Designing a nanobody against the UPF0102 protein PKOR_05530

The nanobody covers a helix, a neighbouring strand and nearby loops on PKOR_05530, a UPF0102 protein from Bacteroidota. This surface mixes charged and hydrophobic side chains.

Target sequence: MASQIRKHLHTGQLGENHAAAYLQQKGYTVLQQNYRYKRAEVDIIARKADLLVFVEVKTRTSNNYGYPEEAVNSKKEEMLLSAAEEYILQEEWQHEVRFDIISVTLTSPPEIHHIEDAFY

Starting nanobody: DVQLVESGGGLVQAGGSLRLSCAASGFTVGDYNMYWGRQAPGKGREWVSDIWSDENITYYASSVKGRFTISRDNAKNTLYLQMNNLKPEDTALYYCVKVHWDGKIASAVWGQGTQVTVSS

Predicted complex (target, then binder):
């Protein structure tokens, strides 16, 4: 069936779904997933009261220790900041903003590590 | 302190052209993403165009693409919007915008704007 190929979730999509569910369980409202605006890409945009959070989701299939390249580089930070500014202007946001990393390891059960305030 | 002063508006006939300027002080325009917005009578604010700190990246609203050109001159610390083939629906107060960050709190900074009126 041609639709079965479309039903397979990419590893990244699985991780993002787990991260979104985790955030909802922690009391966040997930506003957007896979936000794309111009060149800007944000995996998850979420809100909790007067806090707007832009989340980078990292998905892995094993429980390896972090590699040095998992550190956020300045180019990625600039892209994420640009996405945040566009969203802030569009929504007329005037409250606190936070940038987070959620690391999802696709073990059974999945392991989630939420790093709050990971950039800026 | 951050200030943005728009100029170059006026009354123009449909099909005409205007060039808007936004003189900035308190920061270097080349270091930040800069935006043009507008507000027509009885409407909310509308995004028009932006230029990212990487000078080769510009974006336009579909209603102005092909007619408007954003640019900046970092030596003069000035942002520009060249508007060609103006239409009555382009009538609006035009303003430039920068997102200002005070710690983790973001807010928009804009000036008083410059009026553009396009007669039919």
């Amino acid at each position: 069936m041609a639709s079965q190929i479309r039903k397979h979730l990419h590893t990244g999509q699985l991780g993002e779904n787990h991260a979104a569910a985790y955030l909802q369980q922690k009391g966040y409202t997930v506003l957007q997933q896979n936000y794309r605006y111009k060149r800007a890409e944000v995996d998850i945009i979420a809100r909790k009261a007067d806090l707007l959070v832009f989340v980078e989701v990292k998905t892995r299939t094993s429980n390896n220790y972090g590699y040095p390249e998992e550190a956020v580089n300045s180019k990625k930070e600039e892209m994420l900041l640009s996405a945040a500014e566009e969203y802030i202007l569009q929504e007329e946001w005037q409250h606190e903003v936070r940038f987070d990393i959620i690391s999802v390891t696709l073990t059974s059960p999945p392991e989630i590590h939420h790093i709050e305030d990971a950039f800026y | 302190d951050v200030q943005l002063v728009e100029s170059g508006g006026g009354l123009v006939q449909a099909g005409g052209s205007l060039r808007l300027s936004c003189a900035a002080s308190g920061f270097t325009v080349g270091d930040y993403n800069m935006y043009w917005g507008r507000q027509a009578p009885g409407k909310g604010r509308e995004w028009v165009s932006d230029i990212w700190s990487d000078e080769n990246i510009t974006y336009y609203a579909s209603s102005v693409k092909g007619r408007f050109t954003i640019s900046r001159d970092n030596a003069k610390n000035t942002l520009y919007l060249q508007m060609n083939n103006l239409k009555p629906e382009d009538t609006a107060l035009y303003y430039c915008v920068k997102v200002h960050w005070d710690g983790k709190i973001a807010s928009a900074v804009w000036g008083q704007g410059t009026q553009v009126t396009v007669s039919s």

All structures and outcomes here are model predictions, not experimental findings. Each trial alters the template, the best design so far, and substitutions are kept only if the variant ranks higher. Substituted residues always belong to the binder, and numbering runs sequentially along each chain.

Q: What does lysine in place of Asp50, in CDR2, do?

A: The variant ranks lower. Asp50 forms a salt bridge with target Lys38 but lies near the similarly charged Glu86. Lysine pairs with Glu86 and touches target Tyr37, while binder Trp47 and Trp52 leave Lys38. The original pairing seems more valuable.

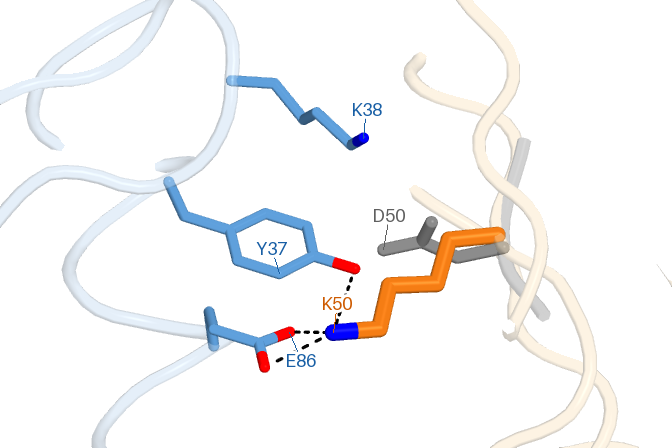
Lysine (new, orange) in place of Asp50 (old, gray), with target Tyr37, Lys38 and Glu86 in blue. Here and below, any dashes link polar atoms that lie close in one sampled model; the text counts only contacts that most of the models share.

Q: What about tryptophan in place of Tyr59 in CDR2, with glutamine in place of Lys104 in CDR3?

A: This is a far poorer predicted binder. In the template, Tyr59 rests against target Lys38 and Arg39, and Lys104 forms a salt bridge with target Asp117. The variant cannot be placed reliably, and neither substitution can be singled out.

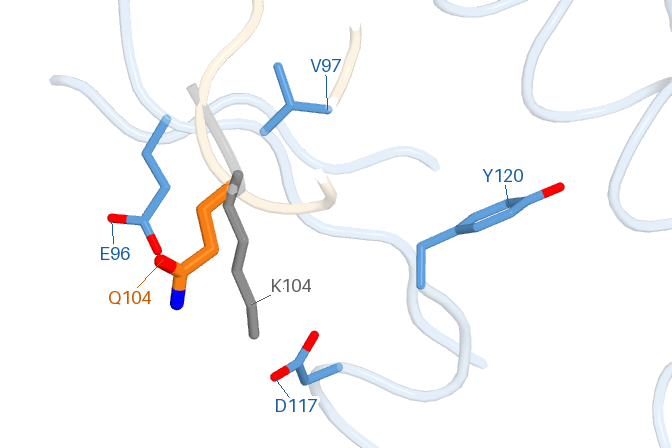
Glutamine in place of Lys104, overlaid on the template's pose near target Glu96, Val97 and Asp117.

Q: How does arginine in place of Ser53, in CDR2, fare?

A: It ranks higher and joins the template. Serine has no lasting target contact, whereas the long, positive arginine reaches Glu78 on the target helix. That salt bridge probably explains the gain.

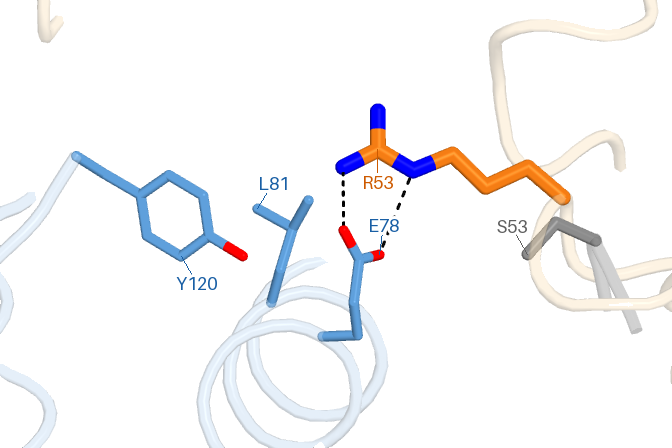
Arginine in place of Ser53, with target Glu78, Leu81 and Tyr120.

Q: What follows from valine in place of Tyr35, in CDR1?

A: The predicted effect is strongly negative. Tyrosine hydrogen-bonds to target Glu85 and lies against Leu89. Valine, short and without a hydroxyl, presumably cannot do both jobs, and no dependable binding pose emerges.

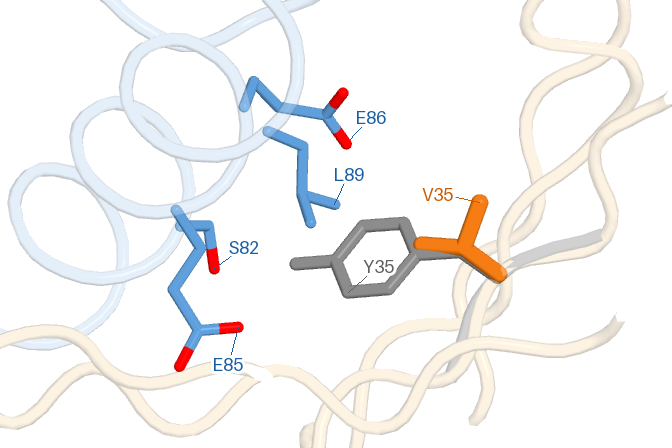
Valine in place of Tyr35, overlaid on the template's pose near target Glu85 and Leu89.

Q: And aspartate in place of Asn33, also in CDR1?

A: The design ranks lower. The hydrogen bond to target Ser82 survives, but a negative charge now sits near target Glu85. Repulsion may shift the interface, since binder Asp50 and Arg53 both lose their salt bridges.

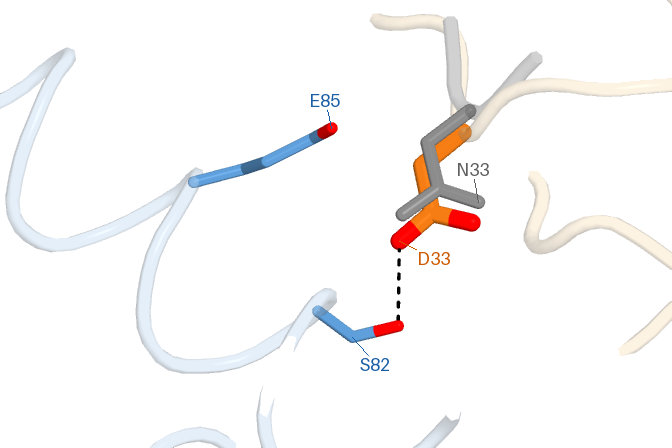
Aspartate in place of Asn33, with target Ser82 and Glu85.

Q: What happens with glutamate in place of Asp54, in CDR2, and valine in place of Lys104?

A: The pair ranks far lower. Asp54 has no steady contact, while glutamate approaches the like charge of target Glu78. Valine keeps the backbone hydrogen bond to target Val97 but forfeits the Asp117 salt bridge, and binder Ala106 loses its contacts. This trial alone cannot divide the blame.

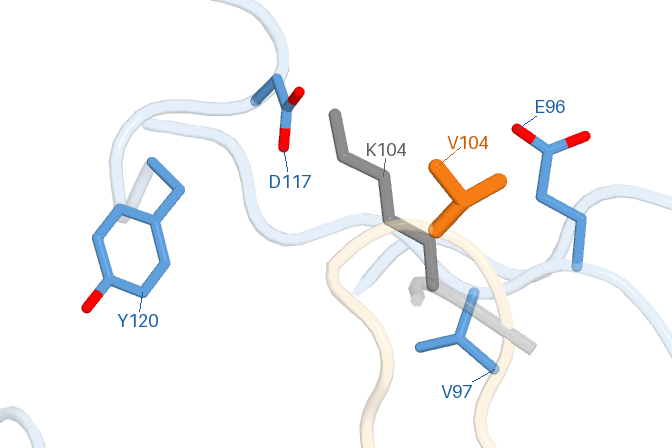
Valine in place of Lys104, with target Glu96, Val97 and Asp117.

Q: How about arginine in place of Asp50, with tyrosine in place of Lys104?

A: The result is a much poorer predicted binder. Its pose is uncertain, but removing the salt-bridge partners of both target Lys38 and Asp117 is a plausible cause.

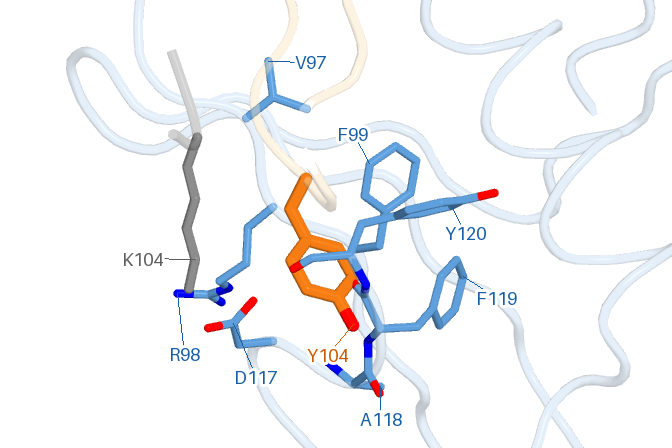
Tyrosine in place of Lys104, overlaid on the template's pose near target Val97, Asp117 and Tyr120.

Q: What does isoleucine in place of Asp54 do?

A: The ranking is about the same, so Asp54 stays. Isoleucine adds contacts with target Lys75, Glu78 and Met79, while binder Ala106 loses its backbone hydrogen bond to target His95. These changes may offset each other.

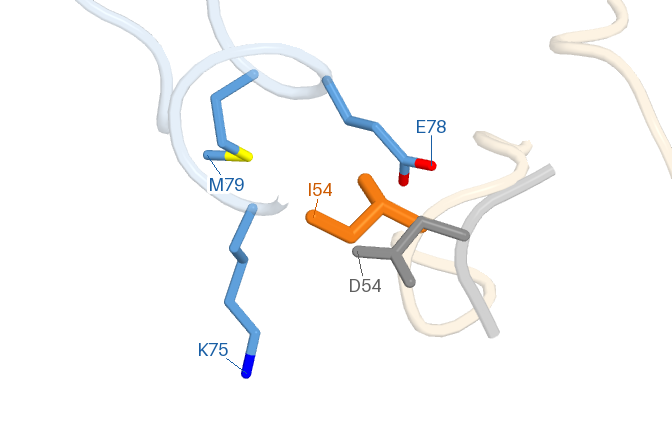
Isoleucine in place of Asp54, with target Lys75, Glu78 and Met79.

Q: How does tyrosine in place of Lys104 fare alone?

A: Its predicted effect is negative. Tyrosine keeps the backbone bond to target Val97, touches Glu96 and Tyr120, and hydrogen-bonds to Asp117. These neutral contacts apparently cannot replace lysine's salt bridge.

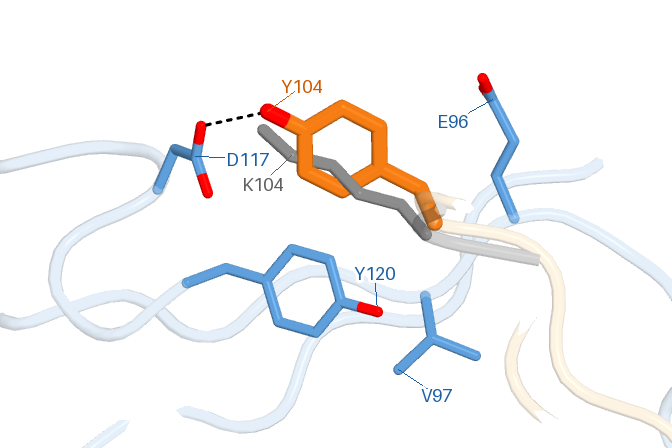
Tyrosine in place of Lys104, with target Glu96, Val97, Asp117 and Tyr120.

Q: What about tyrosine in place of Ser107, in CDR3?

A: This is a better predicted binder and becomes the template. Serine only grazes target Trp93, whereas the larger ring rests on Gln94 in the same loop, which likely accounts for the improvement.

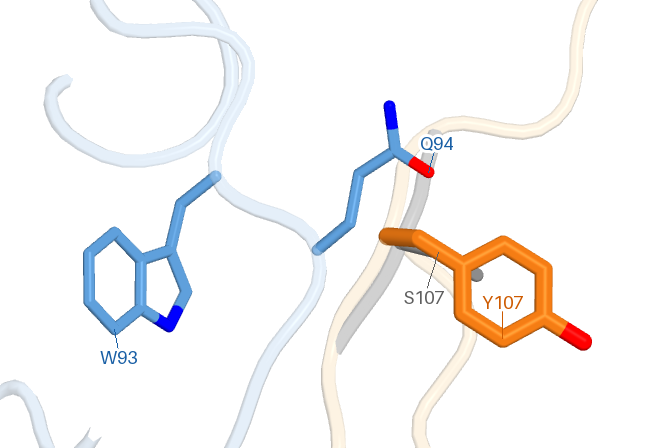
Tyrosine in place of Ser107, with target Trp93 and Gln94.

Q: And tyrosine in place of the neighbouring Ala108?

A: It ranks far lower. Alanine just brushes target Leu89; tyrosine presses against it and hydrogen-bonds to the backbone of Ile88. However, binder Val99 loses target Ile88, and binder Trp101 loses target Phe99, suggesting that the bulk disturbs existing hydrophobic packing.

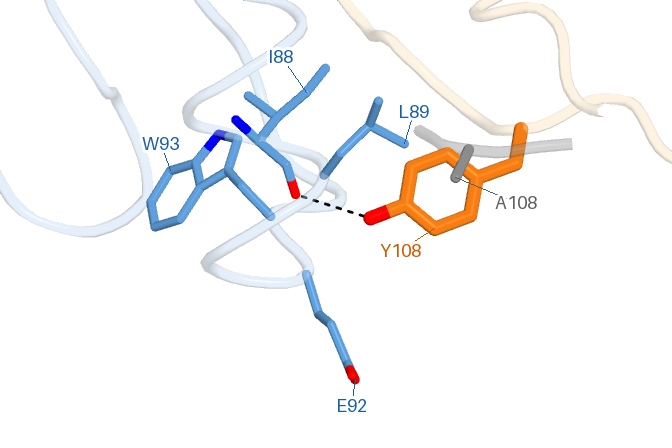
Tyrosine in place of Ala108, with target Ile88, Leu89, Glu92 and Trp93.

Q: What comes of phenylalanine in place of Val99, in CDR3?

A: The predicted effect is sharply negative. Both side chains contact target Glu85, Ile88 and Leu89, but binder Trp101, Ala106 and Tyr107 each lose a contact. The ring may wedge CDR3 out of position.

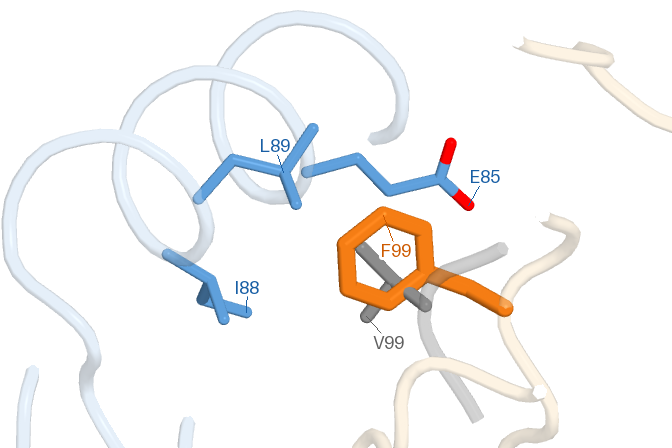
Phenylalanine in place of Val99, with target Glu85, Ile88 and Leu89.

Q: How does valine in place of Ala106, in CDR3, compare?

A: It is a poorer predicted binder. Valine keeps the backbone bond to target His95 and adds contacts with Ile88 and Val97, but binder Val99 loses Ile88. The two binder valines may compete for space.

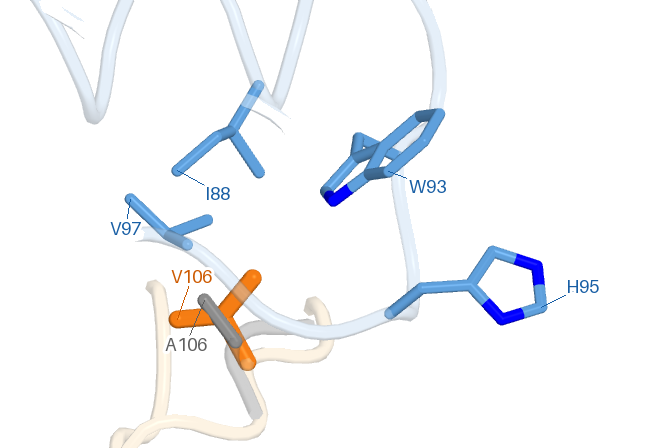
Valine in place of Ala106, with target Ile88, His95 and Val97.

Q: What happens with histidine in place of Tyr32 in CDR1 and leucine in place of Trp52 in CDR2?

A: The predicted effect is positive, and both enter the template. Position 32 has no steady target contact before or after. Trp52 lies against target Met79 and Ser82, while leucine only skims Arg39 and Ser82. A new salt bridge between binder Glu55 and target Lys75 may help, but neither substitution can be credited alone.

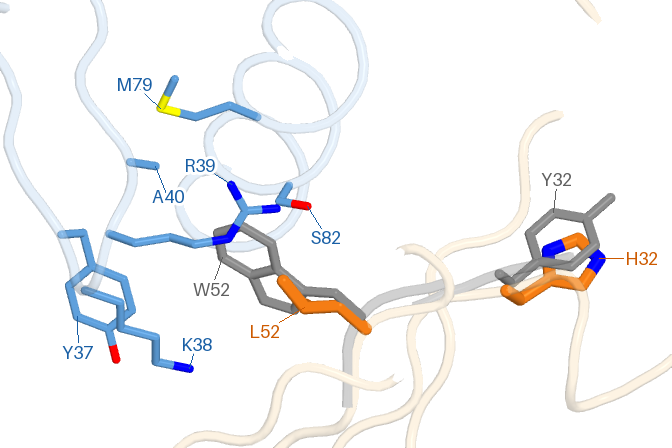
Leucine in place of Trp52 and histidine in place of Tyr32, with target Arg39, Met79 and Ser82.

Q: What does glutamine in place of Trp101, in CDR3, do?

A: The variant ranks lower. Tryptophan covers target Leu81, Ile88, Val97 and Phe99 and hydrogen-bonds to Glu85. Glutamine scarcely reaches Val97, and binder Glu55 and Lys104 lose their salt bridges. This hydrophobic patch appears to need a large ring.

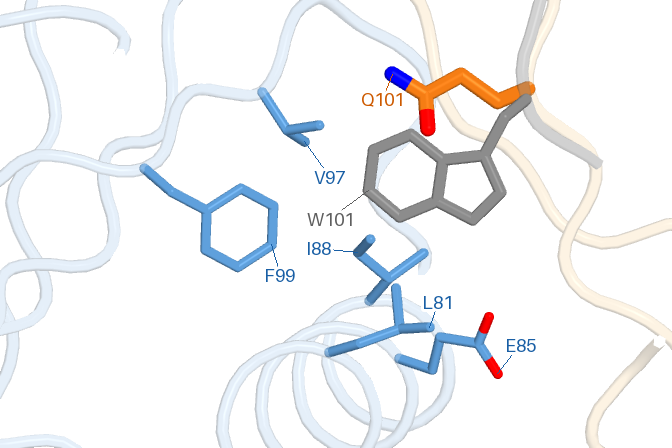
Glutamine in place of Trp101, with target Leu81, Glu85, Ile88, Val97 and Phe99.

Q: How does glutamate in place of Asp54 fare alone?

A: The predicted effect is roughly neutral, and the template stands. Both residues touch target Glu78, though glutamate brings the like charges close. This suggests that valine at 104 drove the earlier paired loss, although the template has since changed.

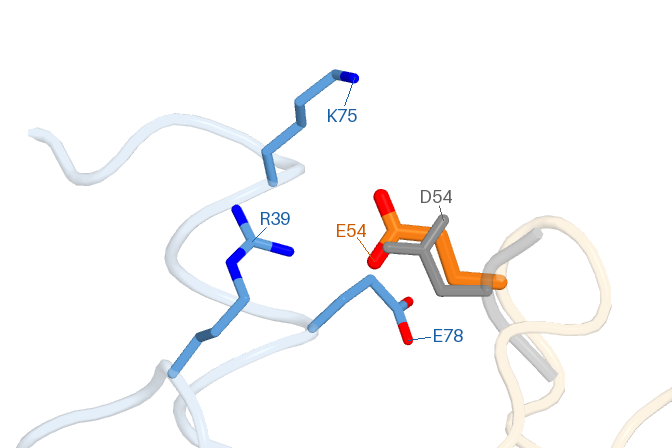
Glutamate in place of Asp54, with target Arg39, Lys75 and Glu78.

Q: What about lysine in place of Val99?

A: It ranks far lower, with no trustworthy pose. Valine nestles against target Ile88 and Leu89, where a long, charged side chain probably fits badly despite the nearby Glu85.

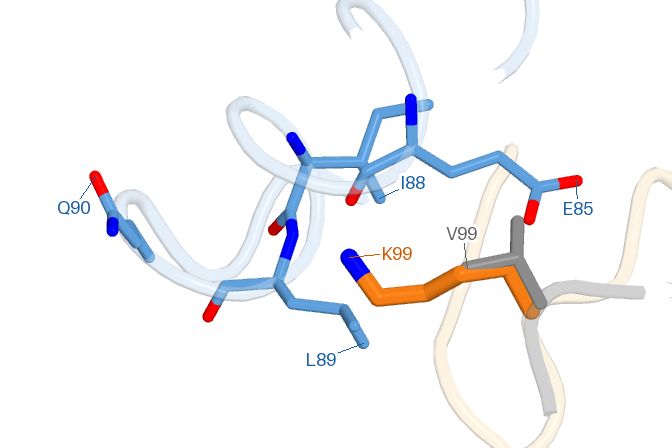
Lysine in place of Val99, overlaid on the template's pose near target Glu85, Ile88 and Leu89.

Q: And threonine in place of Ile57, in CDR2?

A: The designs rank about level, so Ile57 remains. Either residue lies against target Arg39. Binder Glu55 loses its salt bridge to target Lys75 at little apparent cost, so that bridge is a doubtful explanation for the earlier gain.

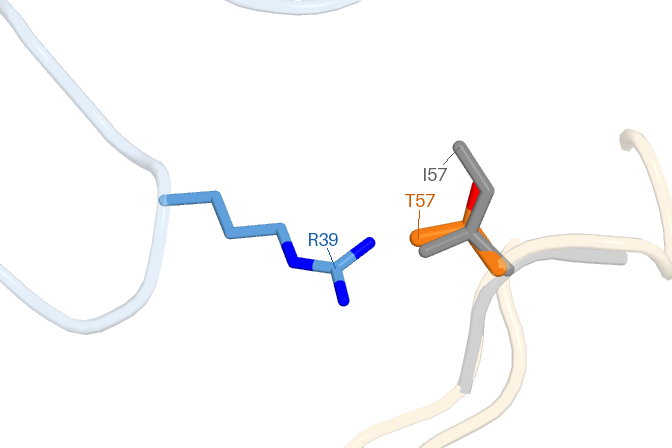
Threonine in place of Ile57, with target Arg39.

Q: What follows from glutamate in place of Tyr107?

A: This gives a poorer predicted binder. The contact with target Gln94 disappears and glutamate finds no steady partner, supporting the idea that the ring's packing matters.

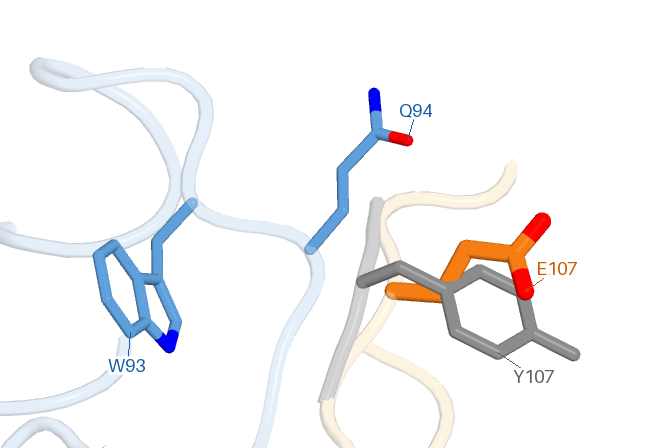
Glutamate in place of Tyr107, with target Trp93 and Gln94.

The best design carries histidine in place of Tyr32, leucine in place of Trp52, arginine in place of Ser53 and tyrosine in place of Ser107. It ranks far higher than the start, and its interface is confidently predicted.

Final nanobody: DVQLVESGGGLVQAGGSLRLSCAASGFTVGDHNMYWGRQAPGKGREWVSDILRDENITYYASSVKGRFTISRDNAKNTLYLQMNNLKPEDTALYYCVKVHWDGKIAYAVWGQGTQVTVSS

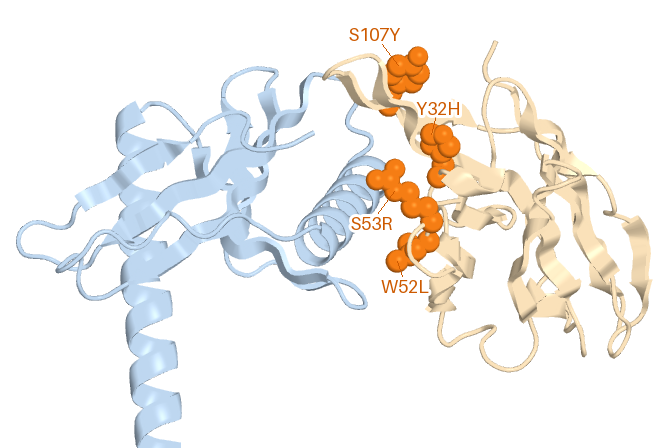
The final complex, with the target pale blue, the binder pale orange and side chains that differ from the start as orange spheres.

The predictions favor a binder with tryptophan at 101 on the target's hydrophobic patch, tyrosine at 35 and neutral asparagine at 33 hydrogen-bonding to the helix, and an aromatic ring at 107 against target Gln94. They also favor matched charges: binder Asp50 with target Lys38, binder Arg53 with target Glu78, and binder Lys104 with target Asp117. Backbone hydrogen bonds from binder positions 104 and 106 hold CDR3 along target Val97 and His95.

Binder positions 54 and 57 tolerate the substitutions tried, while 99, 106 and 108 do best with their small, nonpolar residues. The predictions argue against extra bulk at those three sites, positive charge at 50 or 99, negative charge at 33 or 107, and a neutral residue at 104.